Side-chain variants of an antibody Fv against LSm5

The target was the probable U6 snRNA-associated Sm-like protein LSm5, with the sequence: MSEVENSNTVDLQSQLLPLELIEKCIGSRIWIAMKNDKEFVGTLLGFDAYVNIFLKDVTEYEYTPEGLKTVKLDNILLNGNHVCLLVPGGEGPKVKA

The starting Fv had these heavy (H:) and light (L:) chains, each numbered sequentially: VH: QVQLQESGPGLVKPSETLSLTCTVSGFSITDYNDHWVRQAPGKGLEWLGVIRSNGSTYYNTPFTSRLTISVDTSKNQFSLKLSSVTAADTAVYYCAREAYMVIDHWGQGTLVTVSS VL: EIVLTQSPDFQSVTPKEKVTITCRASQSVVYNLHWYQQKPDQSPKLLIKHADISESGIPSRFSGSGSGTDFTLTINSLEAEDAATYYCQQLRGLPVTFGQGTKLEIK

The two are predicted to dock like this:
Amino acid sequence: MSEVENSNTVDLQSQLLPLELIEKCIGSRIWIAMKNDKEFVGTLLGFDAYVNIFLKDVTEYEYTPEGLKTVKLDNILLNGNHVCLLVPGGEGPKVKA
Amino acid sequence: QVQLQESGPGLVKPSETLSLTCTVSGFSITDYNDHWVRQAPGKGLEWLGVIRSNGSTYYNTPFTSRLTISVDTSKNQFSLKLSSVTAADTAVYYCAREAYMVIDHWGQGTLVTVSS
Amino acid sequence: EIVLTQSPDFQSVTPKEKVTITCRASQSVVYNLHWYQQKPDQSPKLLIKHADISESGIPSRFSGSGSGTDFTLTINSLEAEDAATYYCQQLRGLPVTFGQGTKLEIK
């Protein structure tokens, strides 16, 4: 074990880089929370350096006073300026029958 | 309106350096990844390399020793230099933009002929 | 390196017919497979992105399908202006690669 480093430090810093984490999710389902209380689950197709995110087969979740509403969308581009949270492999809020 | 336009000499002598510039408008080169692709007469498309929005580059294996792609952010331009050219480097050269992991816009292309 | 193999290399087609061009990748590109049209002396033009999503302004007769390693470009009711060379391309892995091209001619 080399204390030269803290290999965890280097690995964590690499894994914490947002773009590297997003790149590992290409082709997978991703759960995204937006600043406007909307959340999205879709298949990640592409993104850019500003975390603008292109998704397919999307489910939109909206929190309303009457409860959680869902809407199906085909493809959507999410503006990175409005992204708060990304959950690789997330399935979105649970909706009870 | 997204546009890319290649410029540079159309004739280059063997063993010299081919140098091209792509001027872009309608987007900032710091926001997207930018590519060079070429096409020899009568042949298919051959990818040369990319310069990413963060300035990092990746070159196709046959060109790693001869190719340099660089950016001038103040002029919204990126450039190609290919050293030690031969007749095999005669081609139409395209610059192209990548958005959201797809190349969505291409320049018009410029023919570069390598000849004595 | 991910090799893309198109089929056929060349096809002569009657107007109004349905045309199918295939692209097979040597390893999975998931959905990252794109189709370009190139007419003589022109730059390539994006038709279909991410396997099955039409680029803005592309006629509805063009459609794409597939995922993983097997992909298809379909032209429903071919028109004379569709005579061109068609390329598939992947950007899932570096280096970026193109198929060898499919040349369509109109009879």

All structures and effects were computed rather than measured, with each outcome drawn from a comparison of how the predicted interfaces scored.

The first step, H:Y100F in CDR-H3, left computed binding about where it was. The tyrosine had rested against target residues G46, F47, D48, N52 and L77, all in strands. Phenylalanine kept these contacts and added the target's F54, while neighbouring H:M101 lost touch with F47. The hydroxyl therefore seemed dispensable. The starting design remained the reference, the best design so far and the basis for the next swap.

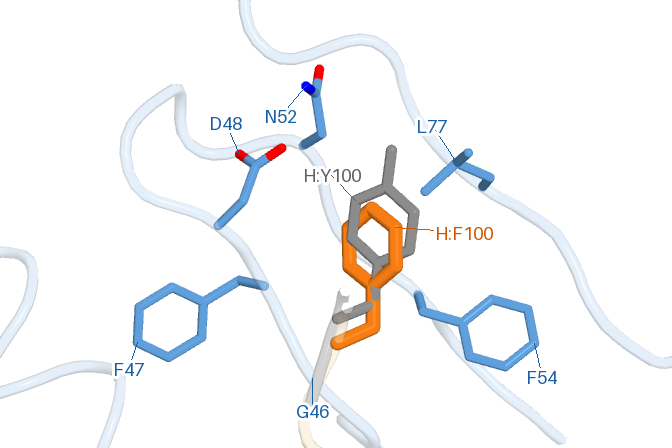
The H:Y100F swap, with the old side chain in gray, the new one in orange and target residues G46, F47, D48, N52, F54 and L77 in blue. These views use one predicted model apiece and draw its polar contacts as dashes; the description keeps to bonds found in a majority of the models.

With L:G93R in CDR-L3, predicted affinity rose. Glycine had made no steady contact with the target, whereas arginine formed a salt bridge with E23 on the target's helix. A long, positively charged side chain suits an exposed carboxylate, although replacing a flexible glycine may also have steadied the loop. This variant became the reference.

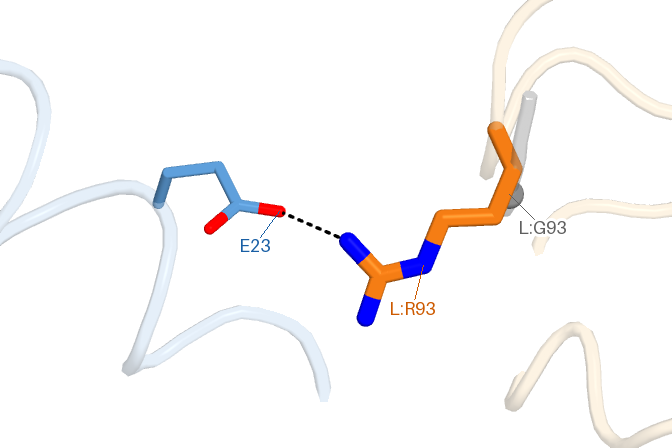
The L:G93R swap beside target residue E23.

The next swap, L:Y31D in CDR-L1, came out far behind in the prediction and was dropped. The tyrosine had lain across the target's G27, T43, L45 and K56, and with aspartate the binder could not be placed reliably. A short, charged side chain probably could not cover the surface that the ring had covered, even with a target lysine nearby.

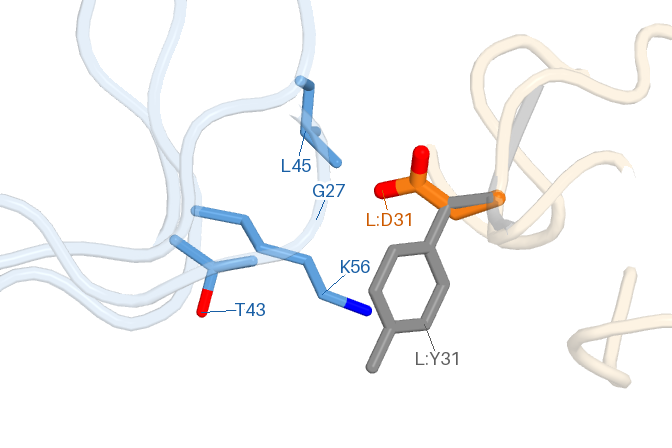
The L:Y31D variant laid onto the earlier design's pose, with target residues G27, T43, L45 and K56.

In CDR-L2, L:I53N was predicted to destabilize the complex severely. Isoleucine had sat against the target's F54 and N75, while the asparagine variant had no dependable binding geometry. The two side chains are of broadly similar size, so the likely cost lay in presenting a polar amide to the phenyl ring. The reference kept its isoleucine.

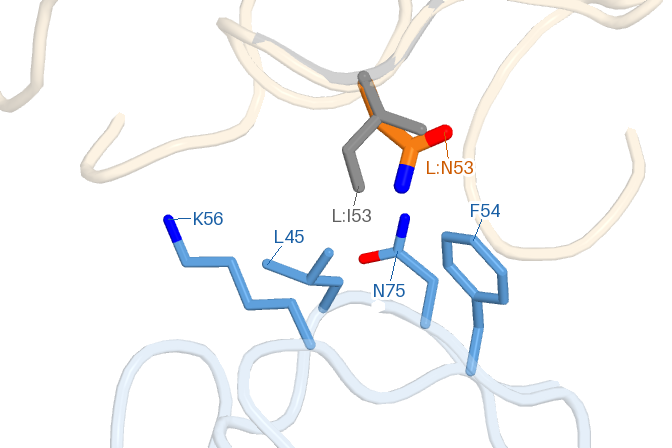
The L:I53N variant superimposed on the earlier design's pose, with target residues L45, F54, K56 and N75.

H:D31L in CDR-H1 was roughly level with the reference by the score. The aspartate had only grazed the target's D48 and Y50 in that design, and leucine settled against Y50, a loop residue. This added nonpolar contact brought no evident benefit, which suggested a tolerant position, and the swap was not carried forward.

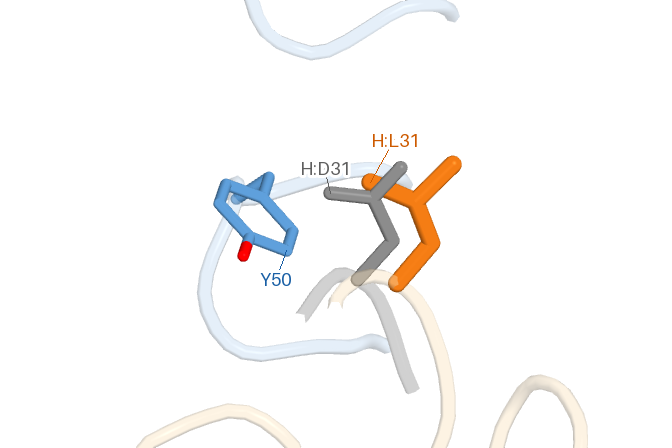
The H:D31L swap next to target residue Y50.

Computed binding went down sharply with L:Y31H. The tyrosine's contacts with the target's G27, T43, L45 and K56 gave way to an uncertain placement of the binder. Histidine is aromatic but smaller and more polar, so a ring alone was apparently not enough for this patch. Tyrosine was retained.

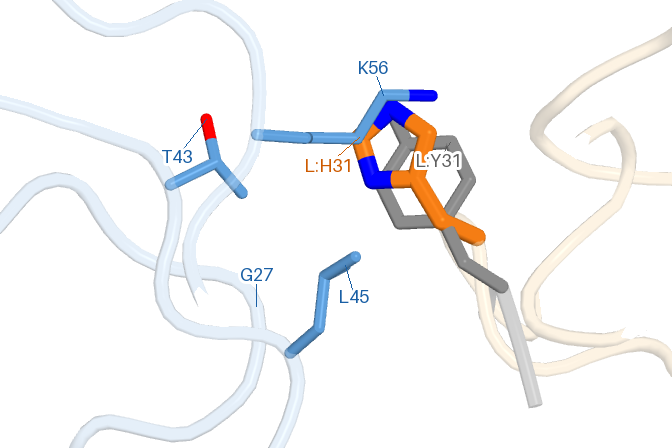
The L:Y31H swap among target residues G27, T43, L45 and K56.

L:V30A, also in CDR-L1, came out ahead in the prediction and gave a new reference. Valine had merely brushed the target's I26 and G27, whereas the smaller alanine fitted against I26. Removing the branched side chain may have let the loop sit closer to this hydrophobic residue.

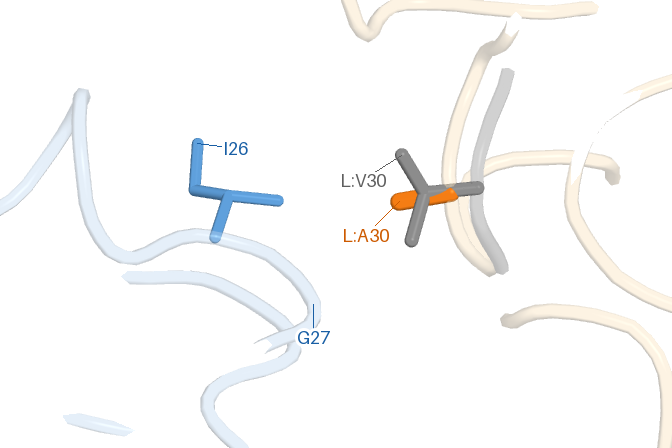
The L:V30A swap with target residues I26 and G27.

Further along the same loop, L:N32L made predicted affinity fall steeply and was set aside. The asparagine had made only marginal contact with the target's L45, and the leucine variant yielded no trustworthy arrangement of the complex. So faint a contact did not explain the loss. Asparagine may have supported the loop's shape, or leucine may have lacked room.

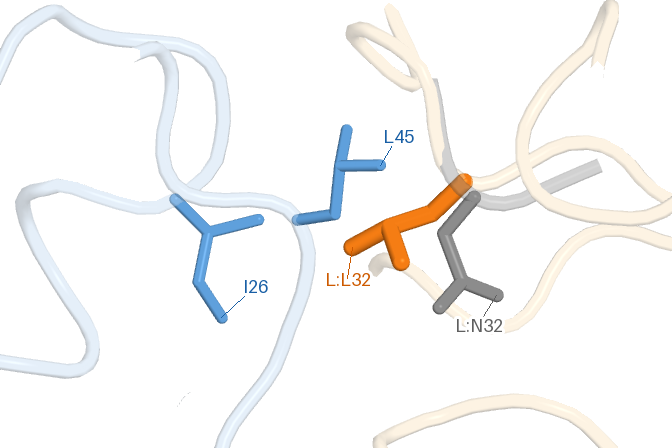
The L:N32L swap near target residues I26 and L45.

The L:Y31E variant was far inferior by the score and was not kept. In the reference, tyrosine covered the target's G27, T43 and L45, but with glutamate the binding mode was unresolved. Greater reach than aspartate did not rescue an acidic side chain. Together with the histidine result, this pointed to a need for a broad, largely nonpolar face.

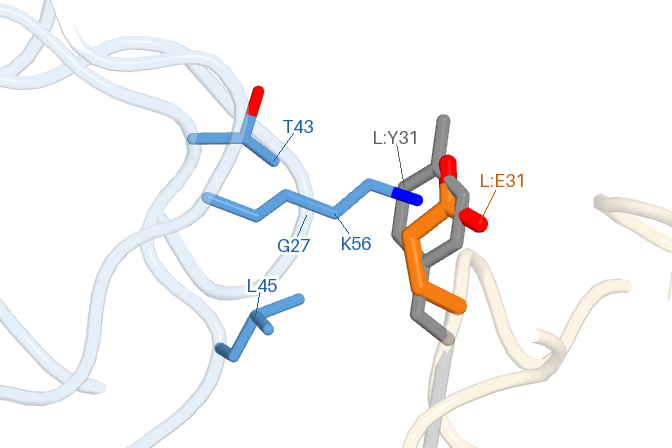
The L:Y31E swap with target residues G27, T43, L45 and K56.

In CDR-H2, H:S53K lowered computed binding by a wide margin. Serine had just reached the target's loop residues A49 and Y50, and the lysine variant could not be positioned with confidence. The old contacts offered little explanation. A long, charged side chain may have been hard to accommodate despite the target's nearby D48. Serine stayed in the reference.

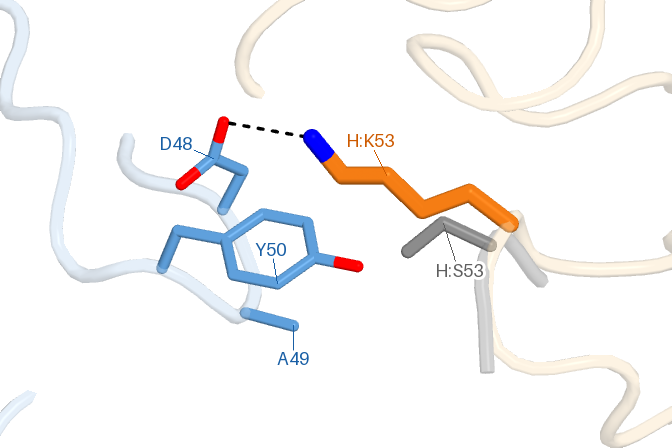
The H:S53K swap beside target residues D48, A49 and Y50.

H:Y100I was predicted to stabilize the complex and was carried forward. In the preceding reference, tyrosine had contacted the target's D48, N52 and L77. Isoleucine kept D48 and L77, gave up N52 and gained G46 and F47, while H:M101 lost its own contact with F47. Since phenylalanine had made little difference earlier, a compact, branched aliphatic group seemed to fit this strand surface better than a ring.

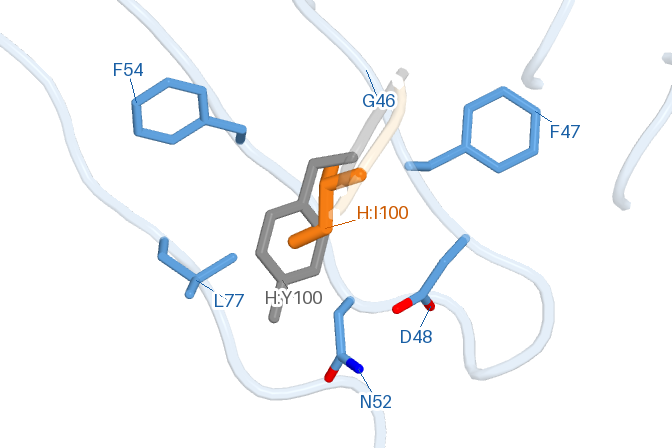
The H:Y100I swap among target residues G46, F47, D48, N52, F54 and L77.

Predicted affinity held about steady with L:R93H, so arginine was retained. Its salt bridge to the target's E23 disappeared, and histidine made no consistent contact in its place. The bridge thus appeared dispensable in this background, perhaps because L:R92 also paired with E23 in the reference. The earlier gain at L:93 may have owed as much to replacing glycine as to adding charge.

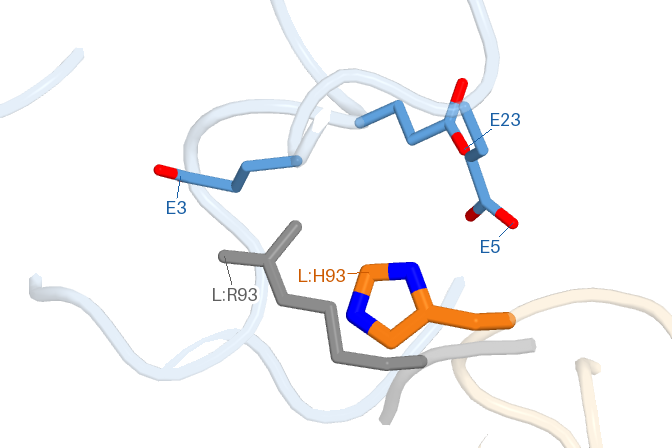
The L:R93H swap with target residues E3, E5 and E23.

L:A30G fell far behind the reference in the prediction and was discarded. Alanine's contact with the target's I26 was lost, and glycine found no lasting partner. Removing the methyl group probably cost hydrophobic packing and loosened the loop. With valine also behind alanine, the position appeared to favor a small side chain over either a branched one or none.

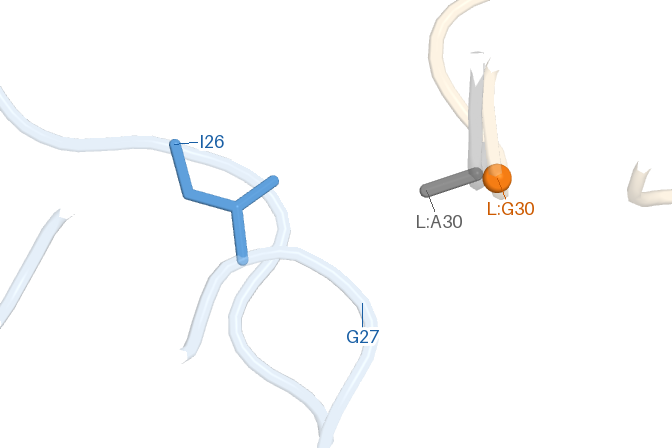
The L:A30G swap near target residues I26 and G27.

The H:I100V step produced no clear change in computed binding, and the reference kept isoleucine. Valine still lay against the target's G46, F47 and L77 but no longer reached D48. That contact and the extra carbon evidently mattered little, consistent with a preference for a compact, branched hydrophobic residue.

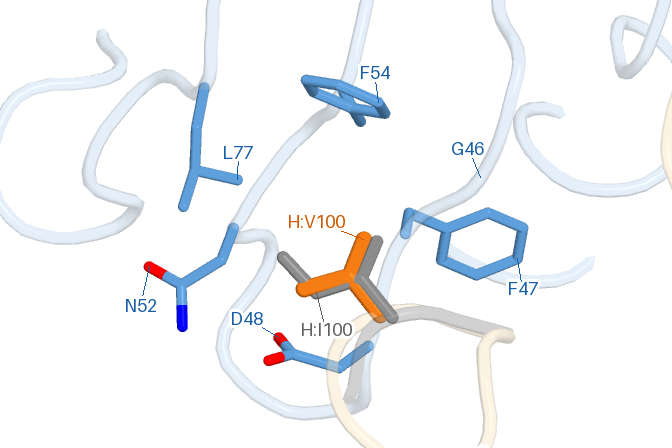
The H:I100V swap with target residues G46, F47, D48, N52, F54 and L77.

When L:Y31D was applied to the current reference, predicted affinity fell heavily, as it had before. Tyrosine again spanned the target's G27, T43, L45 and K56, and aspartate again left the binder without a reliable placement. The intervening swaps at L:30 and H:100 had apparently not eased the dependence on this tyrosine, which was kept.

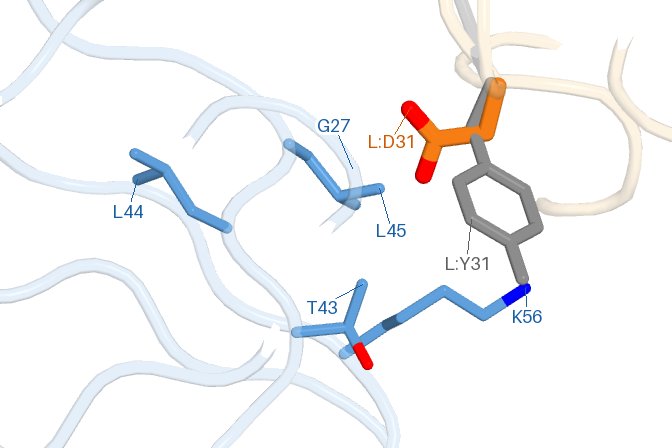
The L:Y31D variant overlaid on the earlier design's pose, with target residues G27, T43, L44, L45 and K56.

By the score, L:I53H was greatly inferior to the reference and was not adopted. Histidine preserved the contacts with the target's F54 and N75 and even added a hydrogen bond to N75, so the contacts alone did not account for the result. As with asparagine, the cost of burying a polar group beside F54 may have outweighed any bond it could form.

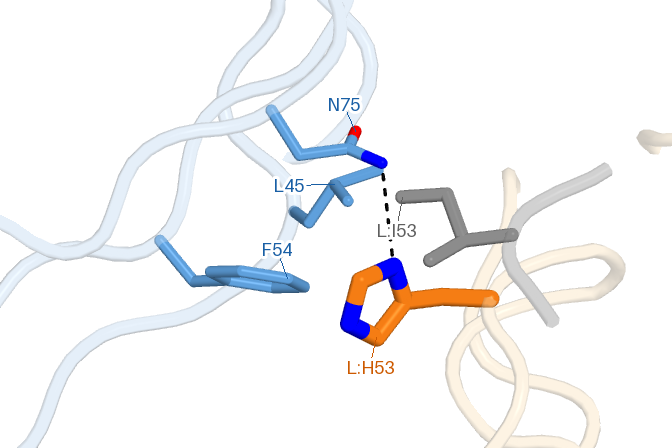
The L:I53H swap beside target residues L45, F54 and N75.

In CDR-L3, L:R92H was predicted to destabilize the complex strongly, and the reference stood. Arginine had both formed a salt bridge with the target's E23 and leaned on I26, while histidine only skimmed I26. The loss spread to other residues, as L:A30 left I26 and L:R93 lost its bridge to E23. Arginine's long aliphatic stem and charged tip may have held this whole part of the light chain against the target.

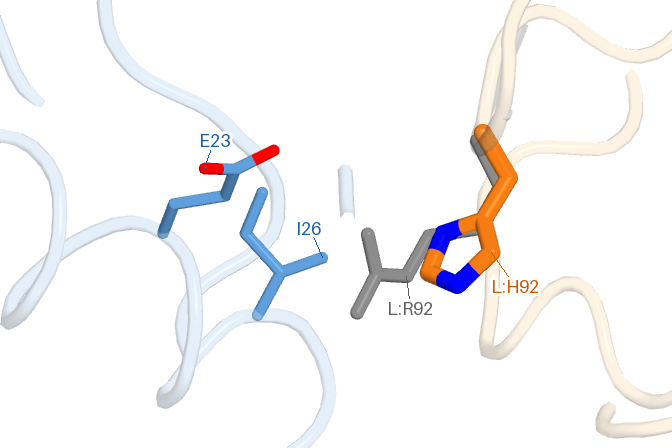
The L:R92H swap with target residues E23 and I26.

The best design overall combined L:G93R, L:V30A and H:Y100I. It came out far ahead of the start in the prediction, and its interface was modelled with moderate confidence. Its sequence was: VH: QVQLQESGPGLVKPSETLSLTCTVSGFSITDYNDHWVRQAPGKGLEWLGVIRSNGSTYYNTPFTSRLTISVDTSKNQFSLKLSSVTAADTAVYYCAREAIMVIDHWGQGTLVTVSS VL: EIVLTQSPDFQSVTPKEKVTITCRASQSVAYNLHWYQQKPDQSPKLLIKHADISESGIPSRFSGSGSGTDFTLTINSLEAEDAATYYCQQLRRLPVTFGQGTKLEIK

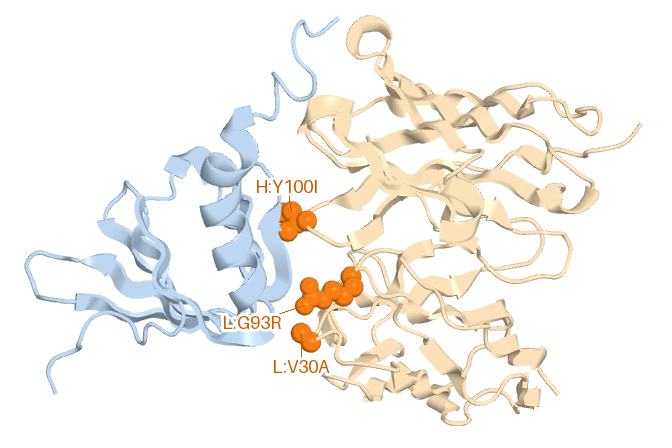
The whole final complex, with the target in pale blue, the binder in pale orange and the side chains that differ from the start as orange spheres.

Taken together, the predictions favored close, mostly nonpolar packing on the LSm5 strands. This meant tyrosine at L:31 over the target's G27, T43, L45 and K56, a hydrophobic isoleucine at L:53 against F54 and N75, and isoleucine or valine at H:100 against G46, F47 and L77. Near the target's helix they favored alanine at L:30 against I26 and arginine at L:92, which reached both I26 and E23. L:93 accepted arginine or histidine, and H:31 aspartate or leucine. The final model also placed H:M101 on the target's I26 and G46, L:K49 and L:H50 on F54, L:D52 in a salt bridge with K56 and H:T30 in a backbone hydrogen bond with Y50, though none of these binder residues was varied. The predictions argued against acidic residues or histidine at L:31, polar residues at L:53, glycine at L:30 and histidine at L:92. They also disfavored leucine at L:32 and lysine at H:53, where the original small polar residues were preferred despite scarcely meeting the target.